The target is a prophage protein from Escherichia coli.

Target sequence: MTSKYTTNARKPGKEARHHIAVLRNLIMCEIDDFVAGLGQPGEPATPGEIHKELRRRIENAVDYVMNPND

Starting nanobody, numbered sequentially along the chain: QVQLVESGGGSVQAGGSLRLSCAASGNIRDFMIMGWFRQAPGKEREGVAALRPASRTAYYADSVKGRFTVSLDNAKNTVYLQMNSLKPEDTALYYCAALKTPIIGGRLRADDVDYWGQGTQVTVSA

This is the structural model for those sequences.
Amino acid sequence: MTSKYTTNARKPGKEARHHIAVLRNLIMCEIDDFVAGLGQPGEPATPGEIHKELRRRIENAVDYVMNPND
Amino acid sequence: QVQLVESGGGSVQAGGSLRLSCAASGNIRDFMIMGWFRQAPGKEREGVAALRPASRTAYYADSVKGRFTVSLDNAKNTVYLQMNSLKPEDTALYYCAALKTPIIGGRLRADDVDYWGQGTQVTVSA
Repeated sequence: MTSKYTTNARKPGKEARHHIAVLRNLIMCEIDDFVAGLGQPGEPATPGEIHKELRRRIENAVDYVMNPND
Repeated sequence: QVQLVESGGGSVQAGGSLRLSCAASGNIRDFMIMGWFRQAPGKEREGVAALRPASRTAYYADSVKGRFTVSLDNAKNTVYLQMNSLKPEDTALYYCAALKTPIIGGRLRADDVDYWGQGTQVTVSA
């Protein structure tokens, strides 16, 4: 239903596929690290704190891949 | 083939500040974690601070929390350790360290480190 407008024009090139793969791996690693720290003193504990920290980590990882000089 | 070169060590009076630098010769983006260890005379090398470059998430040993800050300059391929409110017990040889393999929880163990710098001496006098 939702995919009837799919075209070859949406297929990313080789360089874009590489950046996507790197970013996917970084995000998964950040999630794993964040989850491993939950429940420890000084770590995010409330839903709002958790939301804020995950957004921060993911936004930073995206910037890291897309802006190599930052 | 990756080299880590520390600088910025020296002597300072208690309460003073120093900033250590670690310049990497390779691509800093190859590392999942960079950080700092220290070794005082007669003691084992201990983890001081670690930084996840992608998320800029930092972890610290309890003994340095609130006084030390680890940071990154991607353009200069350099990691820093800002050390404030220095105490005589901070006297040690400080090593830059880098890991390619992700570790969970940010705890640095010497056995996990892939690359070491040669170290820079920090001496804090009373």

The structures, and every verdict on whether a change helps, harms or preserves binding, are computed rather than measured.

True or false: R52H, in the binder's CDR2, strengthens predicted binding over the starting design?

Result: False; predicted binding gets much weaker. Binder R52 forms salt bridges with target E30 and D33 and hydrogen-bonds to the backbone of target C29. With histidine, no reliable complex emerges. Being shorter and mostly uncharged, it probably cannot engage both acidic residues. The starting design remains the incumbent, the best design so far.

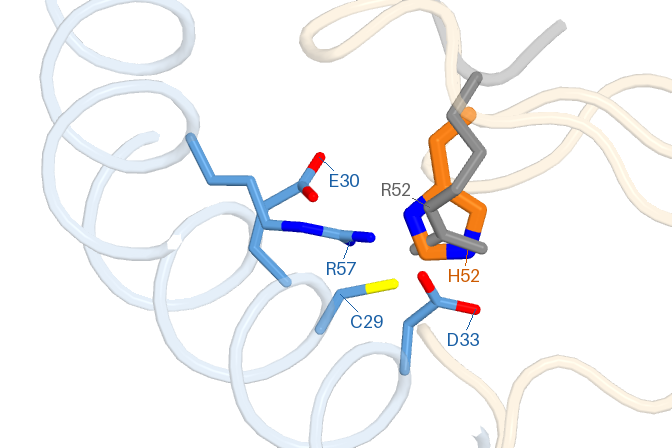
R52H beside target C29, E30, D33 and R57, with the old side chain gray, the new one orange and target residues blue. Here and below, any dashes link polar atoms that lie close in one sampled model; some don't hold up in repeat predictions, and the text doesn't count them.

What does A54V, in CDR2, do to predicted affinity for the target?

Result: Raises it. Binder A54 rests against target L26 and Y64 and shares a backbone hydrogen bond with target A61. Valine loses that bond but packs against all three, suggesting that it fills this hydrophobic patch better. Elsewhere, binder I104 gains contact with target D32, while binder P53 eases away from target Y64. This variant becomes the incumbent.

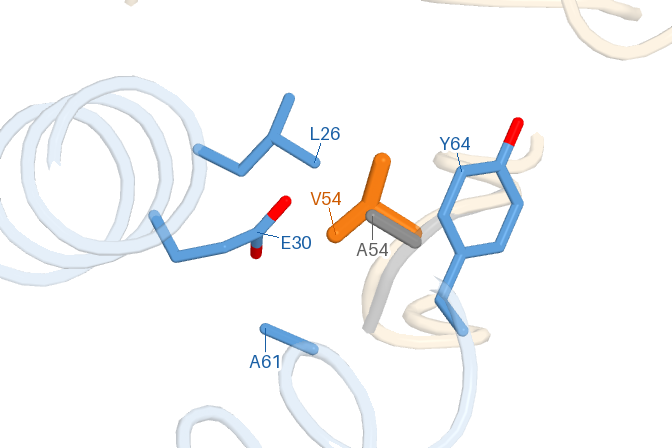
A54V among target L26, E30, A61 and Y64.

Does the CDR2 variant P53S retain, exceed or fall short of the incumbent's modelled binding?

Result: Retains it, approximately. Proline and serine both only graze target Y64, so there seems to be little to gain or lose here. The change is not carried forward.

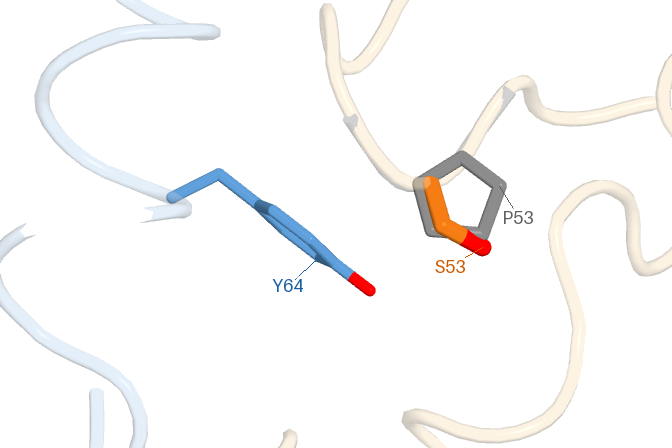
P53S next to target Y64.

True or false: R29Q, in CDR1, improves computed binding?

Result: False; computed binding weakens. Binder R29 lies against target Y64 and P68 and hydrogen-bonds to the backbone of each. Glutamine keeps the packing and the bond to P68, but loses the side-chain bond to Y64. Arginine's reach and multiple donors may suit this stretch, where the target's helix gives way to a loop. R29 stays.

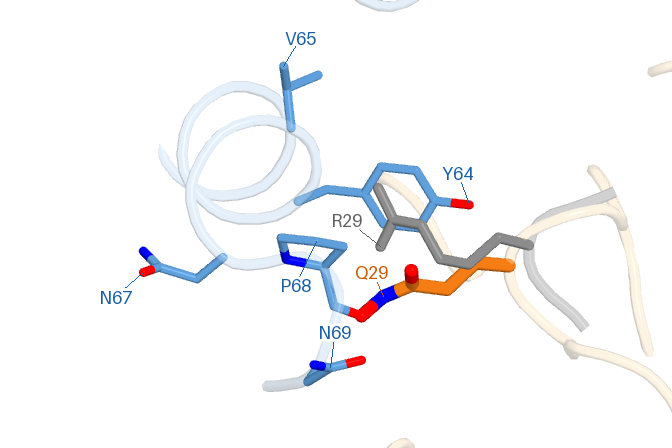
R29Q near target Y64, V65, N67, P68 and N69.

What does R29F do to predicted affinity?

Result: Lowers it sharply. Phenylalanine's ring cannot donate the hydrogen bonds that binder R29 makes to the backbone of target Y64 and P68. That may contribute, but the variant cannot be placed on the target with confidence, so its contacts are unknown. The incumbent stands.

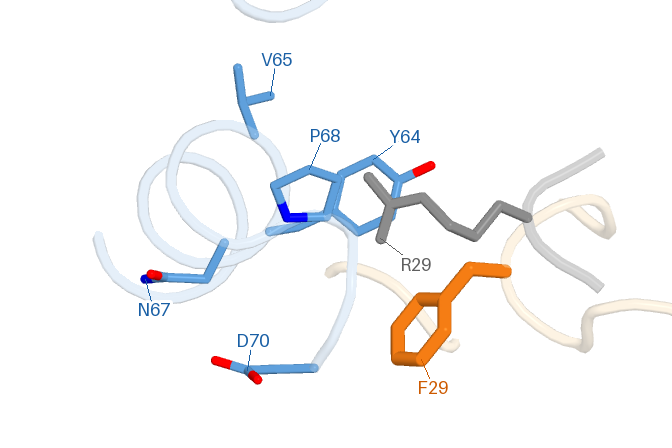
R29F near target Y64, V65, N67, P68 and D70.

Does the CDR3 variant G105R retain, exceed or fall short of the incumbent's predicted binding?

Result: Exceeds it. Binder G105 offers only a backbone hydrogen bond to target D33. Arginine keeps this, adds a bond to the backbone of D33, packs against target D33, A36 and G37, and forms salt bridges with target D33 and E43. Binder I104 also gains contact with D33, while binder G106 loses its backbone bond there. A long, positive side chain appears to suit this acidic area despite the like charge of target R57 nearby. G105R joins A54V in the incumbent.

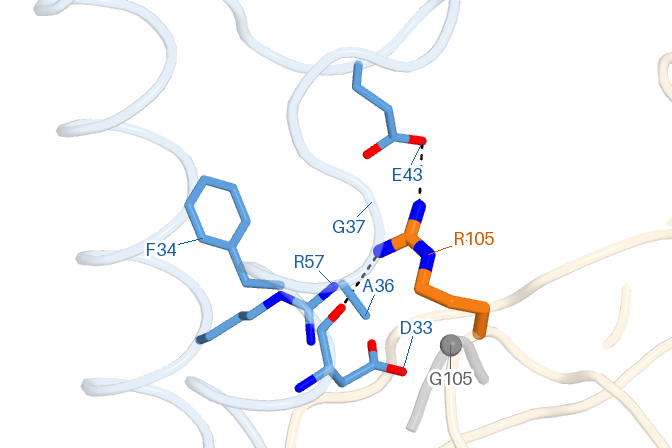
G105R with target D33, F34, A36, G37, E43 and R57.

True or false: R107G, in CDR3, strengthens modelled binding?

Result: False; modelled binding gets weaker. Binder R107 only brushes target Q40, and glycine makes no lasting contact. Other contacts shift: binder V54 gains one with target E30, binder I103 gains one with target D32, and binder I104 trades packing for a backbone bond to target D33. Binder Y59 stops packing against D33, and binder R29 loses its backbone bond to target Y64. These mixed shifts do not clearly explain the loss, though glycine may loosen the loop. R107 stays.

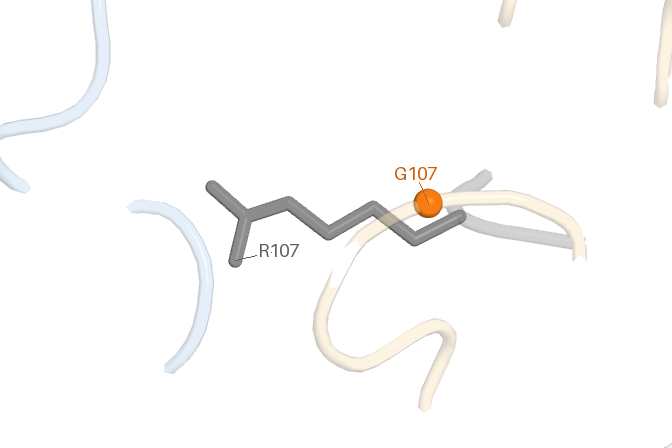
R107G, with the old binder laid onto the new pose and no target residue close enough to draw.

What does R56Y, in the binder's CDR2, do to computed affinity?

Result: Lowers it greatly. Both side chains only skim target R56 and N60, and arginine also grazes target D70, which hardly explains so large a drop. The ring may act indirectly: binder R29 and R52 lose their bonds to the backbones of target P68 and C29, respectively, and binder R105 stops packing against target D33. The change is dropped.

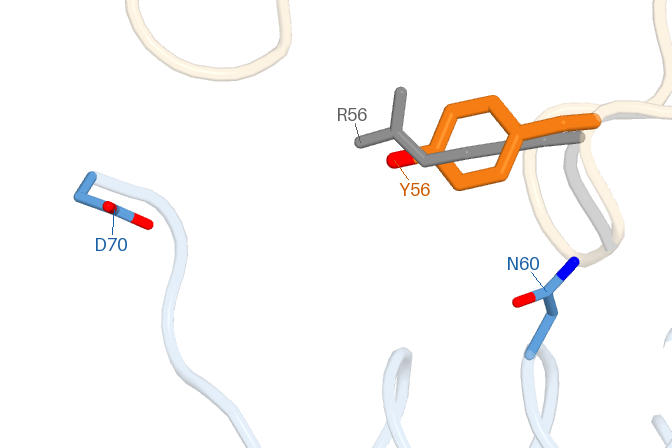
Binder R56Y beside target N60 and D70.

Does the CDR3 variant R105K retain, exceed or fall short of the incumbent's predicted binding?

Result: Retains it, more or less. Lysine preserves the hydrogen bonds to target D33, the packing against target D33, A36 and G37, and the salt bridge to target E43. The salt bridge to D33 disappears, as does binder Y59's packing there, apparently at little cost. Either long, positive residue seems to serve, and the incumbent keeps arginine.

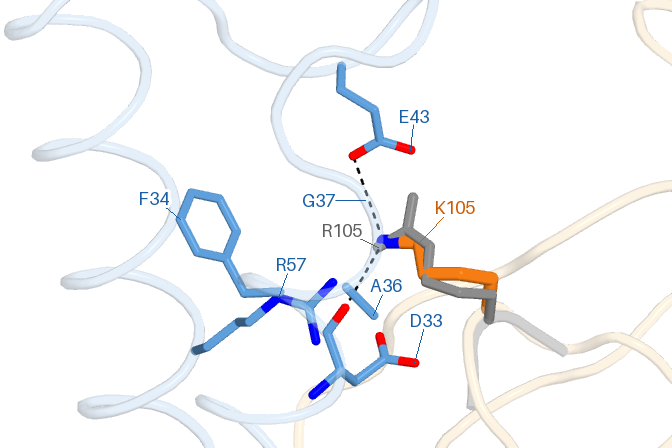
R105K with target D33, F34, A36, G37, E43 and R57.

True or false: R52E, in CDR2, tightens predicted binding?

Result: False; predicted binding is far weaker, and no dependable bound structure is found. Glutamate puts a negative charge where binder R52 pairs with target E30 and D33, probably turning attraction into repulsion. R52 stays.

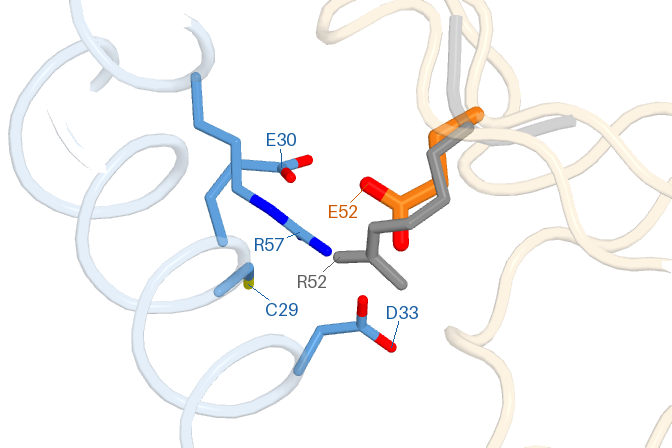
R52E laid onto the earlier design's pose, beside target C29, E30, D33 and R57.

What does R56N, in the binder's CDR2, do to modelled affinity?

Result: Leaves it essentially unchanged. In place of arginine's glancing contacts, binder N56 makes a backbone hydrogen bond to target R56, while binder R29 loses its backbone bond to target Y64. The position evidently does not need a positive charge, so tyrosine's penalty more likely comes from its bulky ring. The incumbent stands.

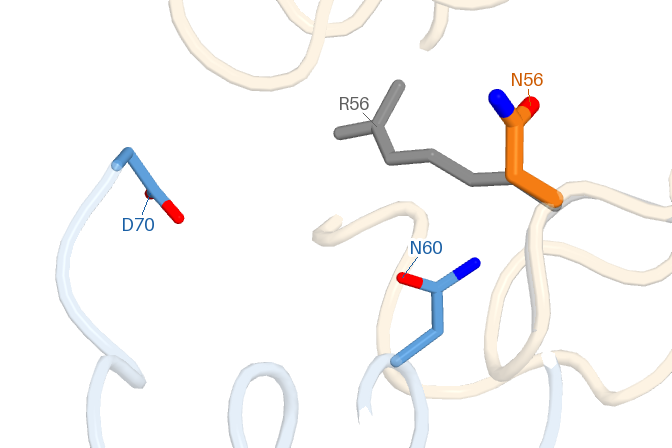
Binder R56N beside target N60 and D70.

Does the CDR2 variant Y59S retain, exceed or fall short of the incumbent's computed binding?

Result: Falls short of it. Binder Y59 hydrogen-bonds to target D33 and R57 and leans on D33, linking two helical stretches. Serine seems too short to reach and holds no stable contact. Binder I104 and R105 each lose an interaction with D33 too, and binder R52 loses its bond to target C29. Y59 is kept.

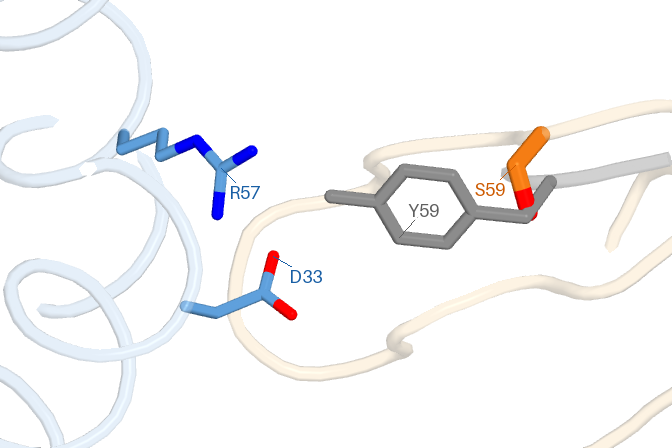
Y59S facing target D33 and R57.

True or false: S55L, in CDR2, strengthens predicted binding?

Result: False; predicted binding drops steeply. Binder S55 sits against target E30 and R57, hydrogen-bonding to E30 and, through its backbone, to target R56 and N60. The leucine variant has no trustworthy placement. Leucine lacks the hydroxyl and is probably too large for this polar niche, so S55 stays.

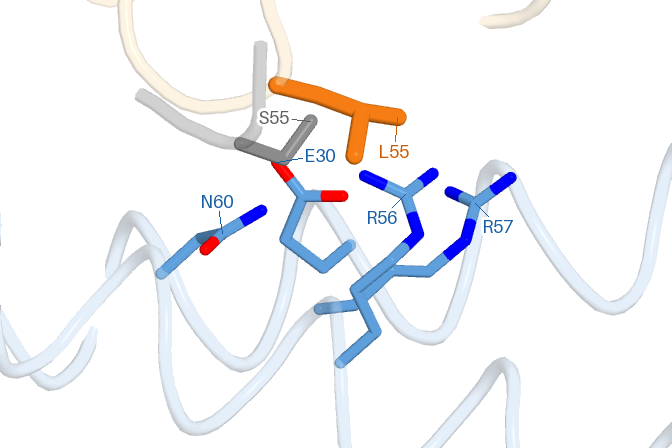
S55L among target E30, R56, R57 and N60.

What does R52H do to predicted affinity now that the incumbent carries A54V+G105R?

Result: Lowers it severely, again without a reliable complex. The two adopted changes apparently cannot compensate for removing binder R52's salt bridges to target E30 and D33. The incumbent is unchanged.

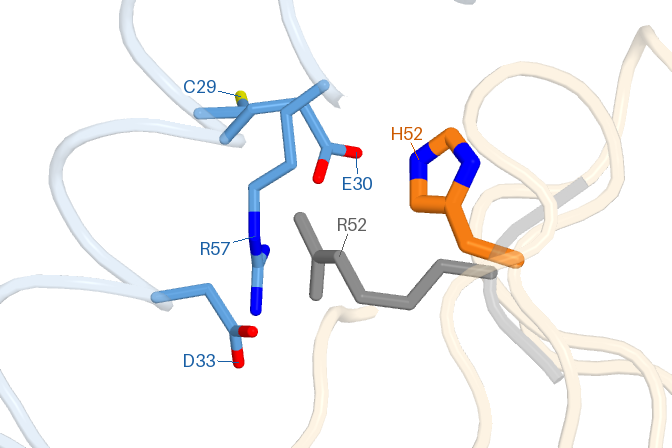
R52H laid onto the earlier design's pose, beside target C29, E30, D33 and R57.

Does the CDR3 variant I104L retain, exceed or fall short of the incumbent's modelled binding?

Result: Exceeds it. Both isomers lie against target D32 and D33, and the only other difference is that binder R29 loses its backbone bond to target Y64, so the contacts do not explain the gain. Leucine branches farther from the backbone and may fit the helix surface more comfortably. The incumbent now carries A54V+G105R+I104L.

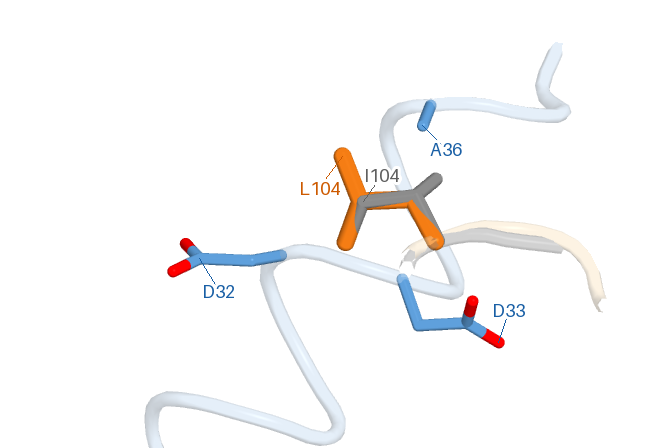
I104L beside target D32, D33 and A36.

True or false: R29Y, in CDR1, improves computed binding?

Result: False; computed binding weakens. Tyrosine still touches target Y64 but gives up contact with target P68 and the hydrogen bonds to both backbones. As with glutamine and phenylalanine, the likely shortcoming is that it cannot reproduce arginine's hydrogen bonding. Binder R29 is kept.

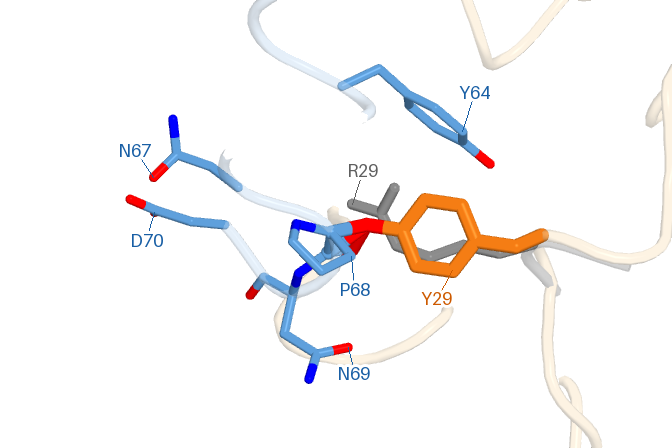
R29Y near target Y64, N67, P68, N69 and D70.

What does S55R, in the binder's CDR2, do to predicted affinity?

Result: Lowers it greatly, leaving the bound arrangement uncertain. Arginine could in principle pair with target E30, serine's hydrogen-bond partner, but it also brings positive charge toward target R56 and R57. Since neutral leucine fares badly too, crowding is the simplest shared explanation. The change is dropped.

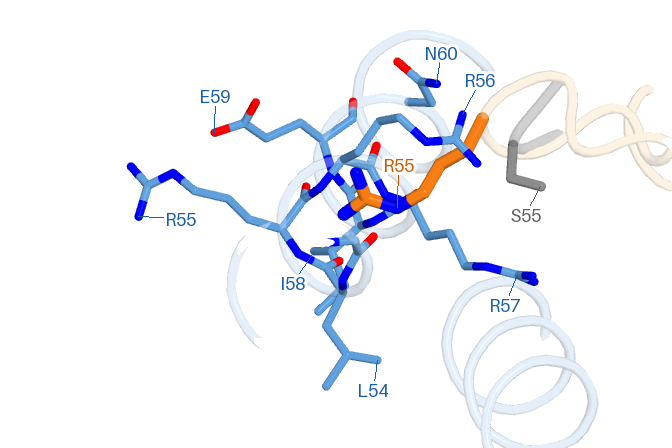
Binder S55R laid onto the earlier design's pose, alongside target residues E53 through N60.

Does the CDR3 variant L104Y retain, exceed or fall short of the incumbent's predicted binding?

Result: Falls short of it. Tyrosine meets target D32 and D33 just as leucine does, but binder P102 loses its contact with target C29. The larger ring may nudge the loop out of position. L104 stays.

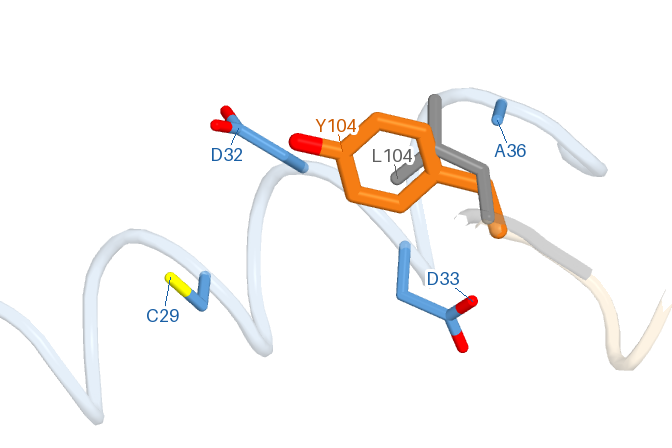
L104Y beside target C29, D32, D33 and A36.

The best design overall is A54V+G105R+I104L. It is predicted to bind far better than the starting nanobody, and its interface is modelled with confidence.

Final sequence: QVQLVESGGGSVQAGGSLRLSCAASGNIRDFMIMGWFRQAPGKEREGVAALRPVSRTAYYADSVKGRFTVSLDNAKNTVYLQMNSLKPEDTALYYCAALKTPILRGRLRADDVDYWGQGTQVTVSA

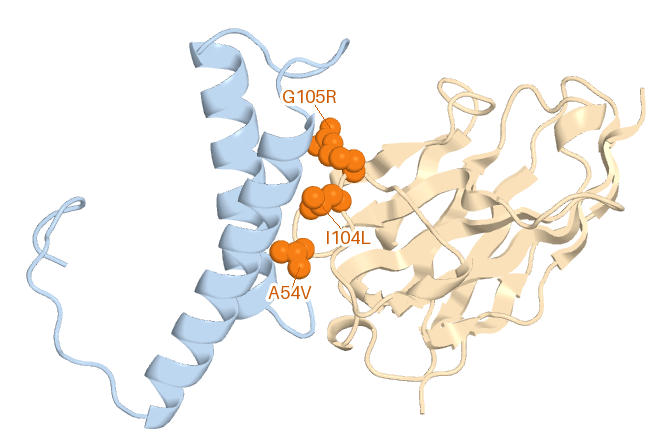
The whole final complex, with the target pale blue, the binder pale orange and the side chains from A54V+G105R+I104L as orange spheres.

Against this target, the predictions favor a binder that meets the acidic target residues E30, D33 and E43 with positive charge and hydrogen bonds. On the binder, that means arginine at 52 to span E30 and D33, arginine or lysine at 105 to reach E43, a small serine at 55, and tyrosine at 59 to link target D33 and R57. They also favor modest aliphatic side chains: valine at binder position 54 against target L26, A61 and Y64, and leucine at 104 against target D32 and D33. Binder M32 and P102, never varied, add packing around target C29. At binder position 29, arginine is the best residue tried for engaging the backbone of target Y64 and P68.

The predictions tolerate serine at binder position 53 and asparagine at 56. They disfavor histidine or glutamate at 52, large residues at 55, aromatic rings at 29, 56 and 104, and shortening R29 or Y59. They also disfavor glycine at 107, even though that position has almost no contact with the target.